Engineer: The target is the FAD-binding domain of Arabidopsis thaliana nitrate reductase 1: REKIPVRLIEKTSISHDVRKFRFALPSEDQQLGLPVGKHVFVCANINDKLCLRAYTPTSAIDAVGHIDLVVKVYFKDVHPRFPNGGLMSQHLDSLPIGSMIDIKGPLGHIEYK

The starting nanobody is: QVQLVESGGGSVQAGGSLRLSCAASGRTFSNYDFAWFRQAPGKERENVAVILAIGGETYYAESVKGRFTISRDNAKNTVYLQMNSLKPEDTAVYYCAAGDPEIGDVFNPEYAEYWGQGTQVTVSS

Where do they meet?

Analyst: Numbering each chain sequentially, the nanobody's CDR2 lies against target H39 and F41, while CDR3 spans target K49 to R53, Y74 and R81 to L87. All structures and mutation effects here are computed predictions, not measurements.

Engineer: Binder D100 only grazes target F82. In what direction, if any, would D100->N move binding?

Analyst: Predicted binding stays about level, so D100 remains. N100 has no steady contact, and binder N108 loses its hydrogen bond to the target L50 backbone. The charge at 100 seems to matter little.

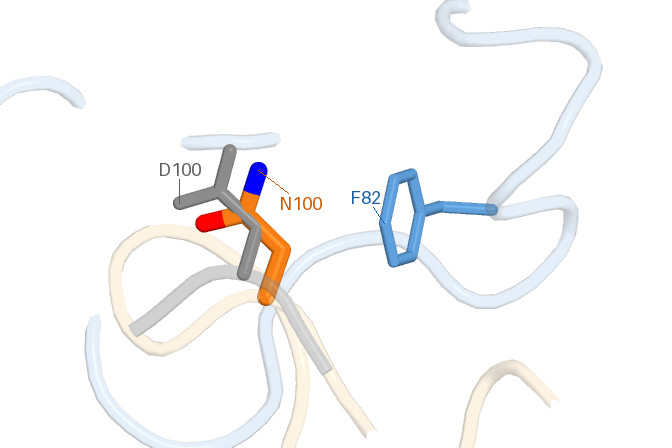
D100->N beside target F82, with the old side chain gray, the new orange and target residues blue. Throughout, dashed lines are the polar contacts of just the one model drawn; only those that persist from model to model count as bonds in the text.

Engineer: Binder F34 has no steady target contact, while I103 rests on target Y74 and F82. Do F34->M and I103->F together improve recognition?

Analyst: No, predicted recognition worsens greatly. No reliable binding pose emerges, and neither mutation can be blamed individually.

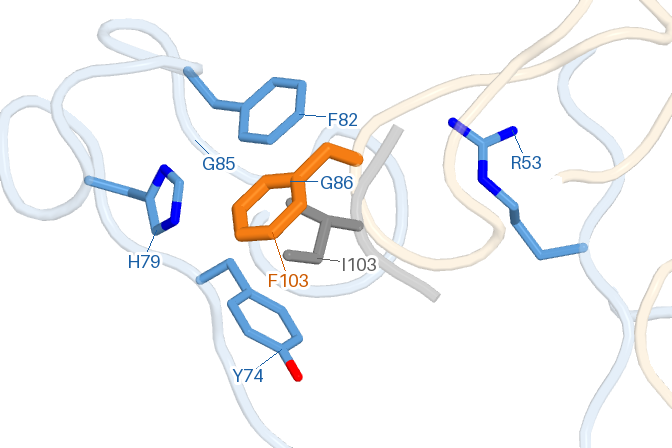
I103->F near target Y74, H79 and F82.

Engineer: Binder Y114 lies against target R81 and hydrogen-bonds to it. Does the Y114->L variant bind more tightly than the parent sequence?

Analyst: Yes, it is predicted to, and it becomes the parent sequence. L114 only brushes R81, but binder E102 gains a salt bridge to target R53, and binder I54 and D105 gain contact with target F41 and L87, respectively. Releasing R81 may let the loops settle better.

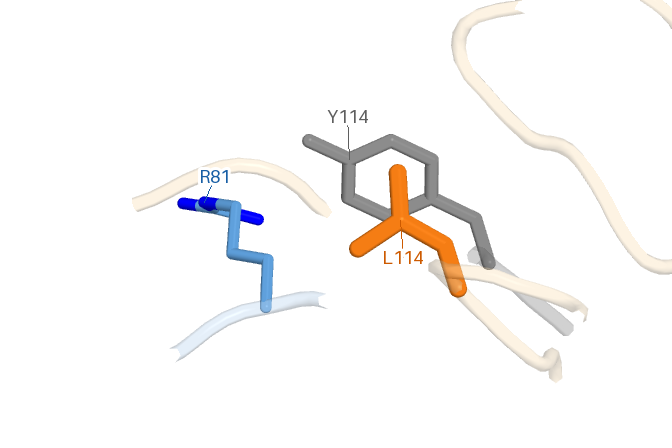
Y114->L beside target R81.

Engineer: Binder D105 sits against target C51 and L87. Quick sanity check on D105->N: gain, loss, or wash?

Analyst: A large predicted loss, with no dependable pose. Asparagine is similar in size but neutral, so this loop arrangement may rely on the charge.

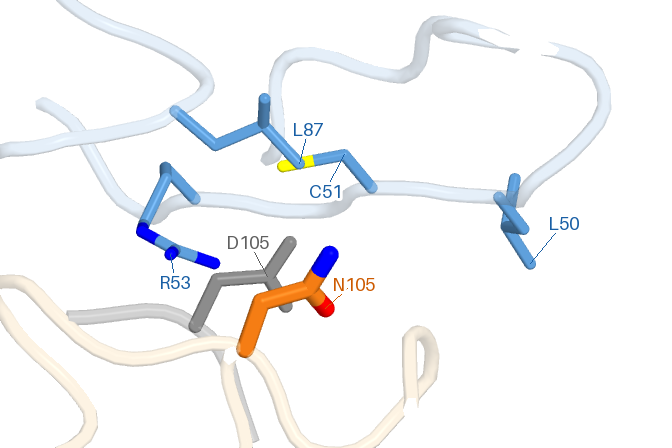
D105->N near target C51, R53 and L87.

Engineer: Binder Y111 covers target N84 through L87. Should I expect Y111->G to boost binding?

Analyst: No, expect a steep decline. G111 merely skims target F82, and binder E102 loses its bonds to target R53. The ring probably supplies a broad surface against this glycine-rich target loop.

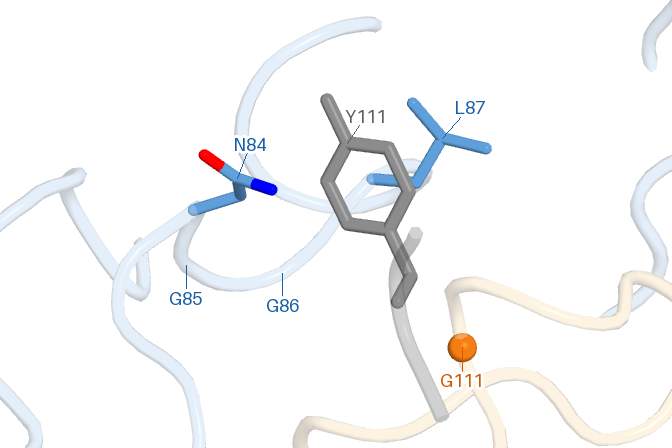
Y111->G beside target N84, G85, G86 and L87.

Engineer: Binder E102 bonds with target R53 and Y74, Y111 covers that same loop, and L114 brushes target R81. Indicate whether combining E102->D, Y111->F and L114->Y raises, lowers, or preserves binding.

Analyst: It sharply lowers predicted binding, leaving no credible pose. The variant shortens an acid, removes a hydroxyl and reverses a helpful mutation; any could contribute.

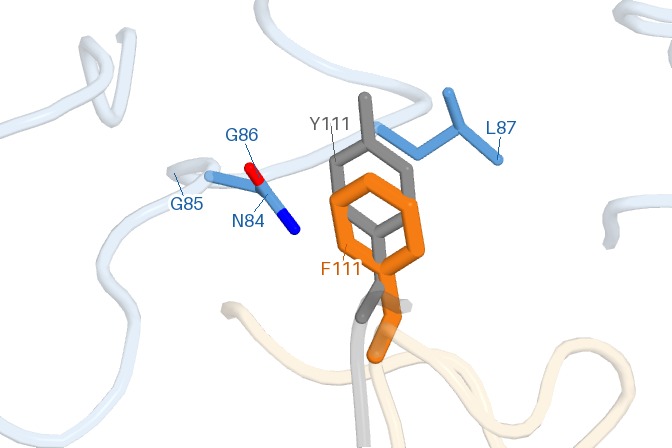
Y111->F beside target N84, G85, G86 and L87.

Engineer: Binder I54 touches target H39, F41 and A54, and D105 touches target C51 and L87. Which way would I54->V with D105->N move binding?

Analyst: Far downward in the prediction, with no settled pose. Trimming position 54 does not appear to offset D105->N.

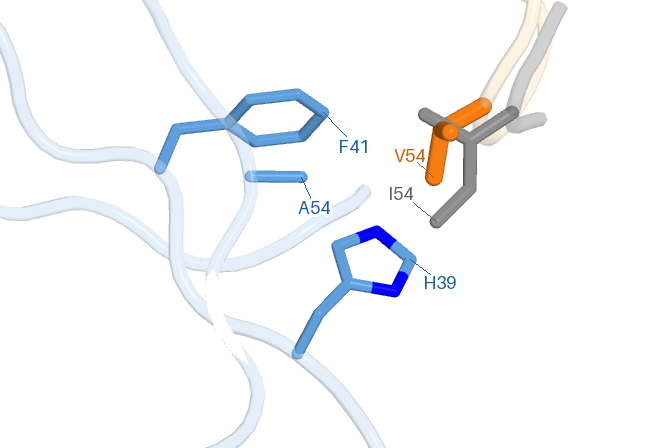
I54->V near target H39, F41 and A54.

Engineer: Binder I103 meets target Y74 and F82, D105 meets target C51 and L87, and N108 meets target K49 and L87. Do I103->P, D105->N and N108->T improve recognition?

Analyst: No, modelled recognition is far worse, and the placement is uncertain. D105->N could suffice to explain that, though proline may also distort CDR3.

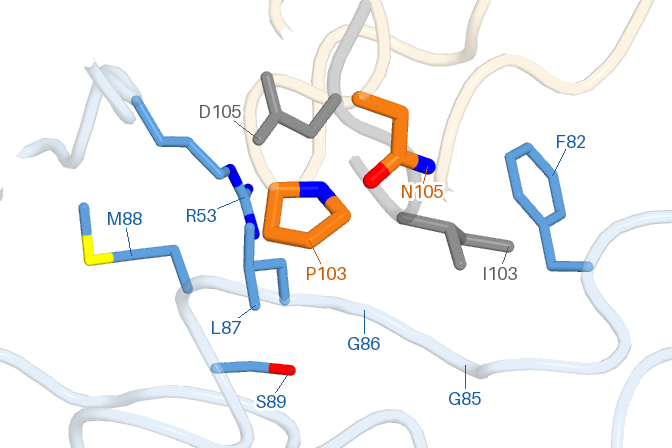
I103->P and D105->N laid onto the parent sequence's pose, near target R53, F82 and L87.

Engineer: Binder I54, I103 and D105 still have those contacts. Does a variant with I54->V, I103->F and D105->N bind more tightly?

Analyst: Yes, more tightly by prediction, and all three carry forward. The pose shifts. V54 keeps the same partners, F103 reaches target Y74, H79, F82 and G85, and N105 hydrogen-bonds to the target L50 backbone. Binder E102 trades hydrogen bonds with target R53 and Y74 for ones with L87 and S89.

The other two mutations fare badly without I103->F, so phenylalanine makes the difference here, probably by fitting the target's aromatic cluster. Its poor result alongside F34->M suggests that the benefit depends on context.

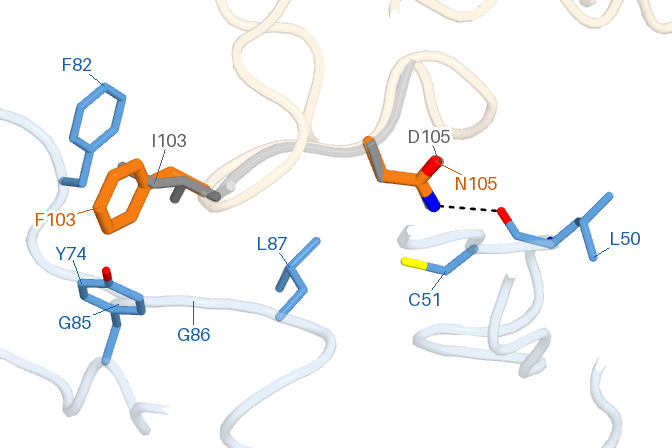
I103->F and D105->N, with the old binder laid onto the new pose, near target L50, Y74 and F82.

Engineer: Binder P101 now hardly reaches target R53. Is P101->D a gain, loss, or wash?

Analyst: A predicted loss. D101 makes a backbone hydrogen bond to R53, but binder E102 loses its packing there and its backbone bond to target L87. Proline's rigidity may position its neighbor.

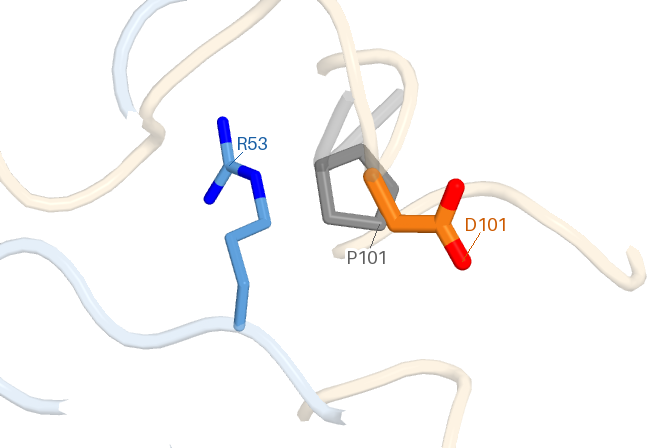
P101->D beside target R53.

Engineer: Binder Y59 hydrogen-bonds to target K104, and G99 has no stable contact. Should I expect a boost from Y59->E with G99->A?

Analyst: Yes, a boost is predicted, and both join the parent sequence. E59 forms a salt bridge with target K104 and touches target L52, while A99 has no steady partner. Charge pairing is a plausible reason, but alanine could also help by stiffening CDR3.

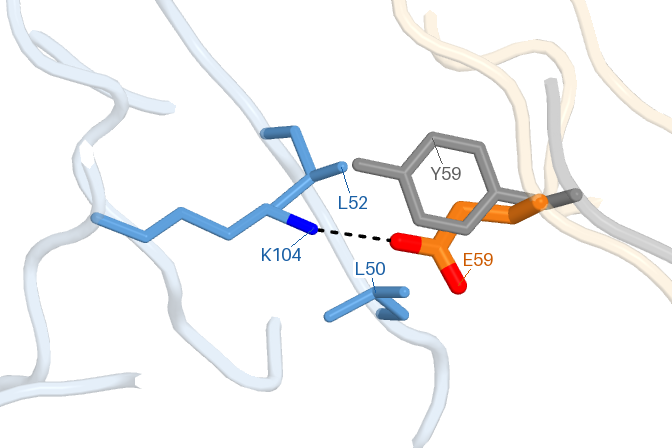
Y59->E near target L50, L52 and K104.

Engineer: Binder E59 holds that salt bridge, and G104 grazes target L87. Do E59->R and G104->P raise, lower, or preserve binding?

Analyst: They lower predicted binding drastically, with no trustworthy pose. Arginine may repel target K104, and proline may forbid a bend that glycine allows.

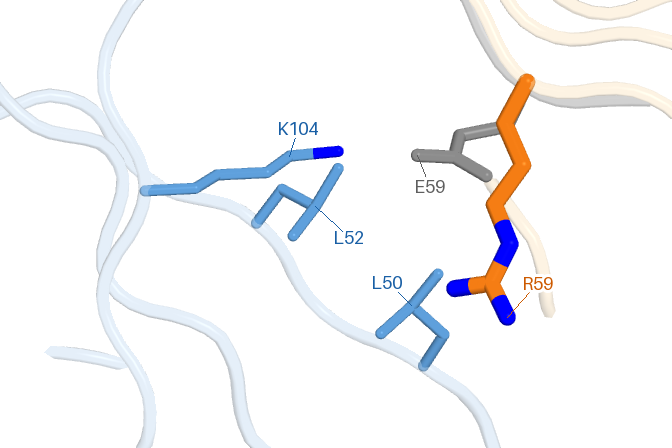
E59->R laid onto the parent sequence's pose, near target L52 and K104.

Engineer: Binder G55 has no steady partner, and N108 leans on target K49. Where would G55->S with N108->Y move binding?

Analyst: Steeply downward, as modelled. S55 brushes target H39, while Y108 contacts target K49 and L50 and hydrogen-bonds to the latter's backbone. However, binder L52 and E59 lose target L52, and binder N105 loses target C51. The added bulk may displace these neighbors.

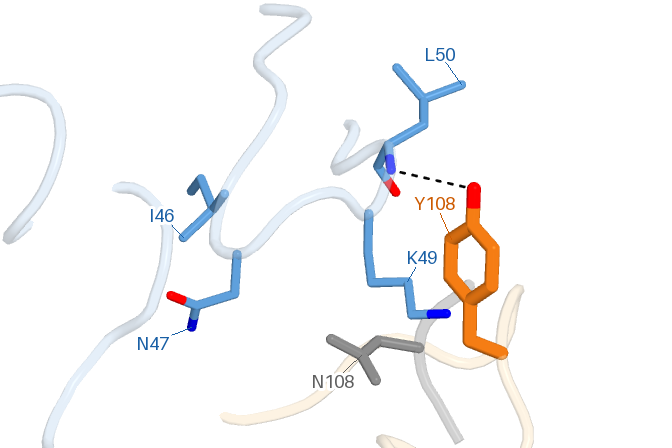
N108->Y near target I46, N47, K49 and L50.

Engineer: Binder L52 touches target F41 and L52, while E59 and E102 pair with target K104 and R53. Do L52->R, E59->D and E102->D confer improved recognition?

Analyst: No, predicted recognition is much poorer, without a reliable pose. Arginine brings charge to a hydrophobic patch, and the shorter acids may miss their partners.

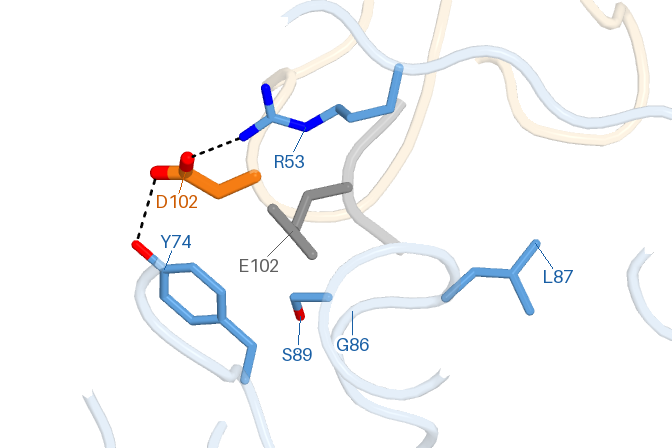
E102->D near target R53, Y74, L87 and S89.

Engineer: Binder F103 nestles among target Y74, H79, F82, G85 and G86. Does the F103->S variant bind more tightly than the parent sequence?

Analyst: No, it is predicted to bind far less tightly, with no convincing pose. Small, polar serine presumably leaves the aromatic cluster unfilled.

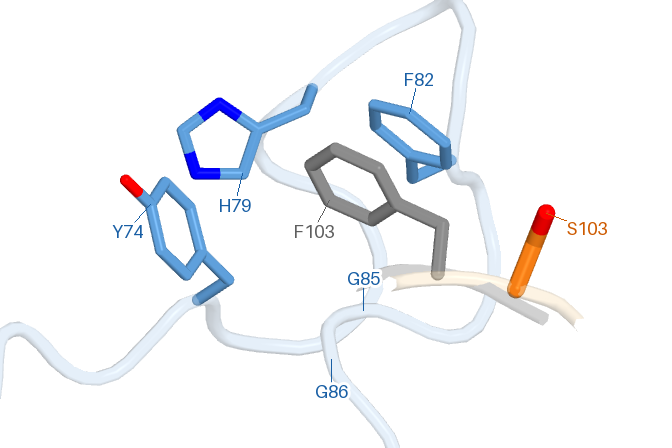
F103->S among target Y74, H79 and F82.

Engineer: With binder F103 in that cluster and N108 against target K49, is F103->S plus N108->Y a gain, loss, or wash?

Analyst: A heavy predicted loss, again with uncertain placement. A ring at 108 apparently cannot replace the one at 103.

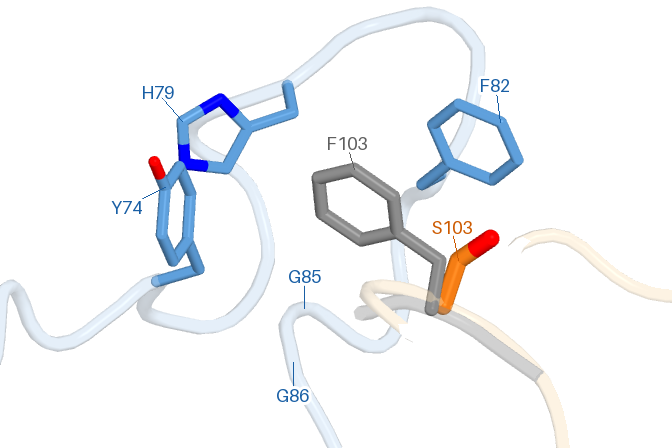
F103->S laid onto the parent sequence's pose, near target Y74, H79 and F82.

Engineer: Binder G55 lacks a steady contact, E57 forms salt bridges with target R1 and K104, and E102 forms one with target R53. Should I expect G55->N, E57->Y and E102->Y to boost binding?

Analyst: No, expect a severe decline. No clear pose emerges, plausibly because two acids facing positive target residues disappear together.

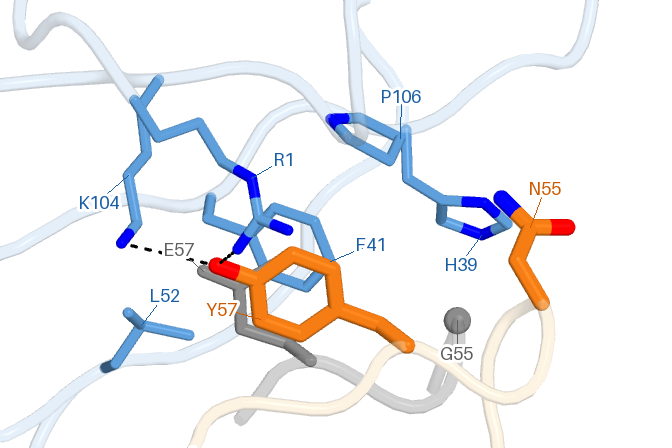
E57->Y and G55->N near target R1, H39, F41 and K104.

Engineer: Binder L52 rests on target F41 and L52. Indicate whether L52->M raises, lowers, or preserves binding.

Analyst: It roughly preserves predicted binding, so leucine stays. Methionine touches the same residues, suggesting that either hydrophobic side chain serves.

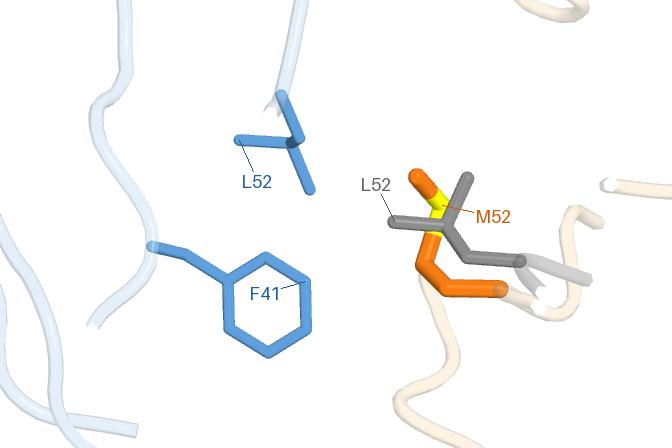
Binder L52->M beside target F41 and L52.

Engineer: Which design is best overall?

Analyst: The one carrying I54->V, Y59->E, G99->A, I103->F, D105->N and Y114->L, predicted to bind far better than the start, with a confidently modelled interface: QVQLVESGGGSVQAGGSLRLSCAASGRTFSNYDFAWFRQAPGKERENVAVILAVGGETEYAESVKGRFTISRDNAKNTVYLQMNSLKPEDTAVYYCAAADPEFGNVFNPEYAELWGQGTQVTVSS

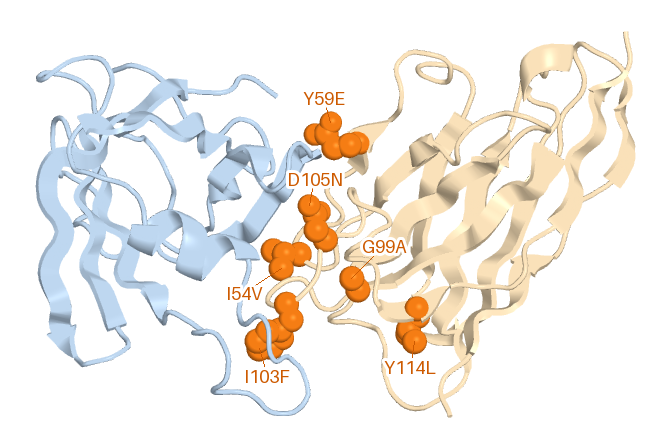
The final complex, with the target pale blue, the binder pale orange and the changed side chains as orange spheres.

Engineer: What does this target want from a binder?

Analyst: The predictions favor phenylalanine at binder 103, against target Y74, H79 and F82, and glutamates at binder 57, 59 and 102 facing target R1, K104 and R53, although those acids are never varied alone. They also favor hydrophobic side chains at binder 52, 54 and 107 over the target's strands, tyrosine at 111 near target L87, proline at 101, and leucine over tyrosine at 114.

They disfavor shrinking the binder's rings at 103 or 111, and combinations that shorten, remove or reverse its interface glutamates. Asparagine at binder 105 is favored only alongside F103, so those positions are best judged together.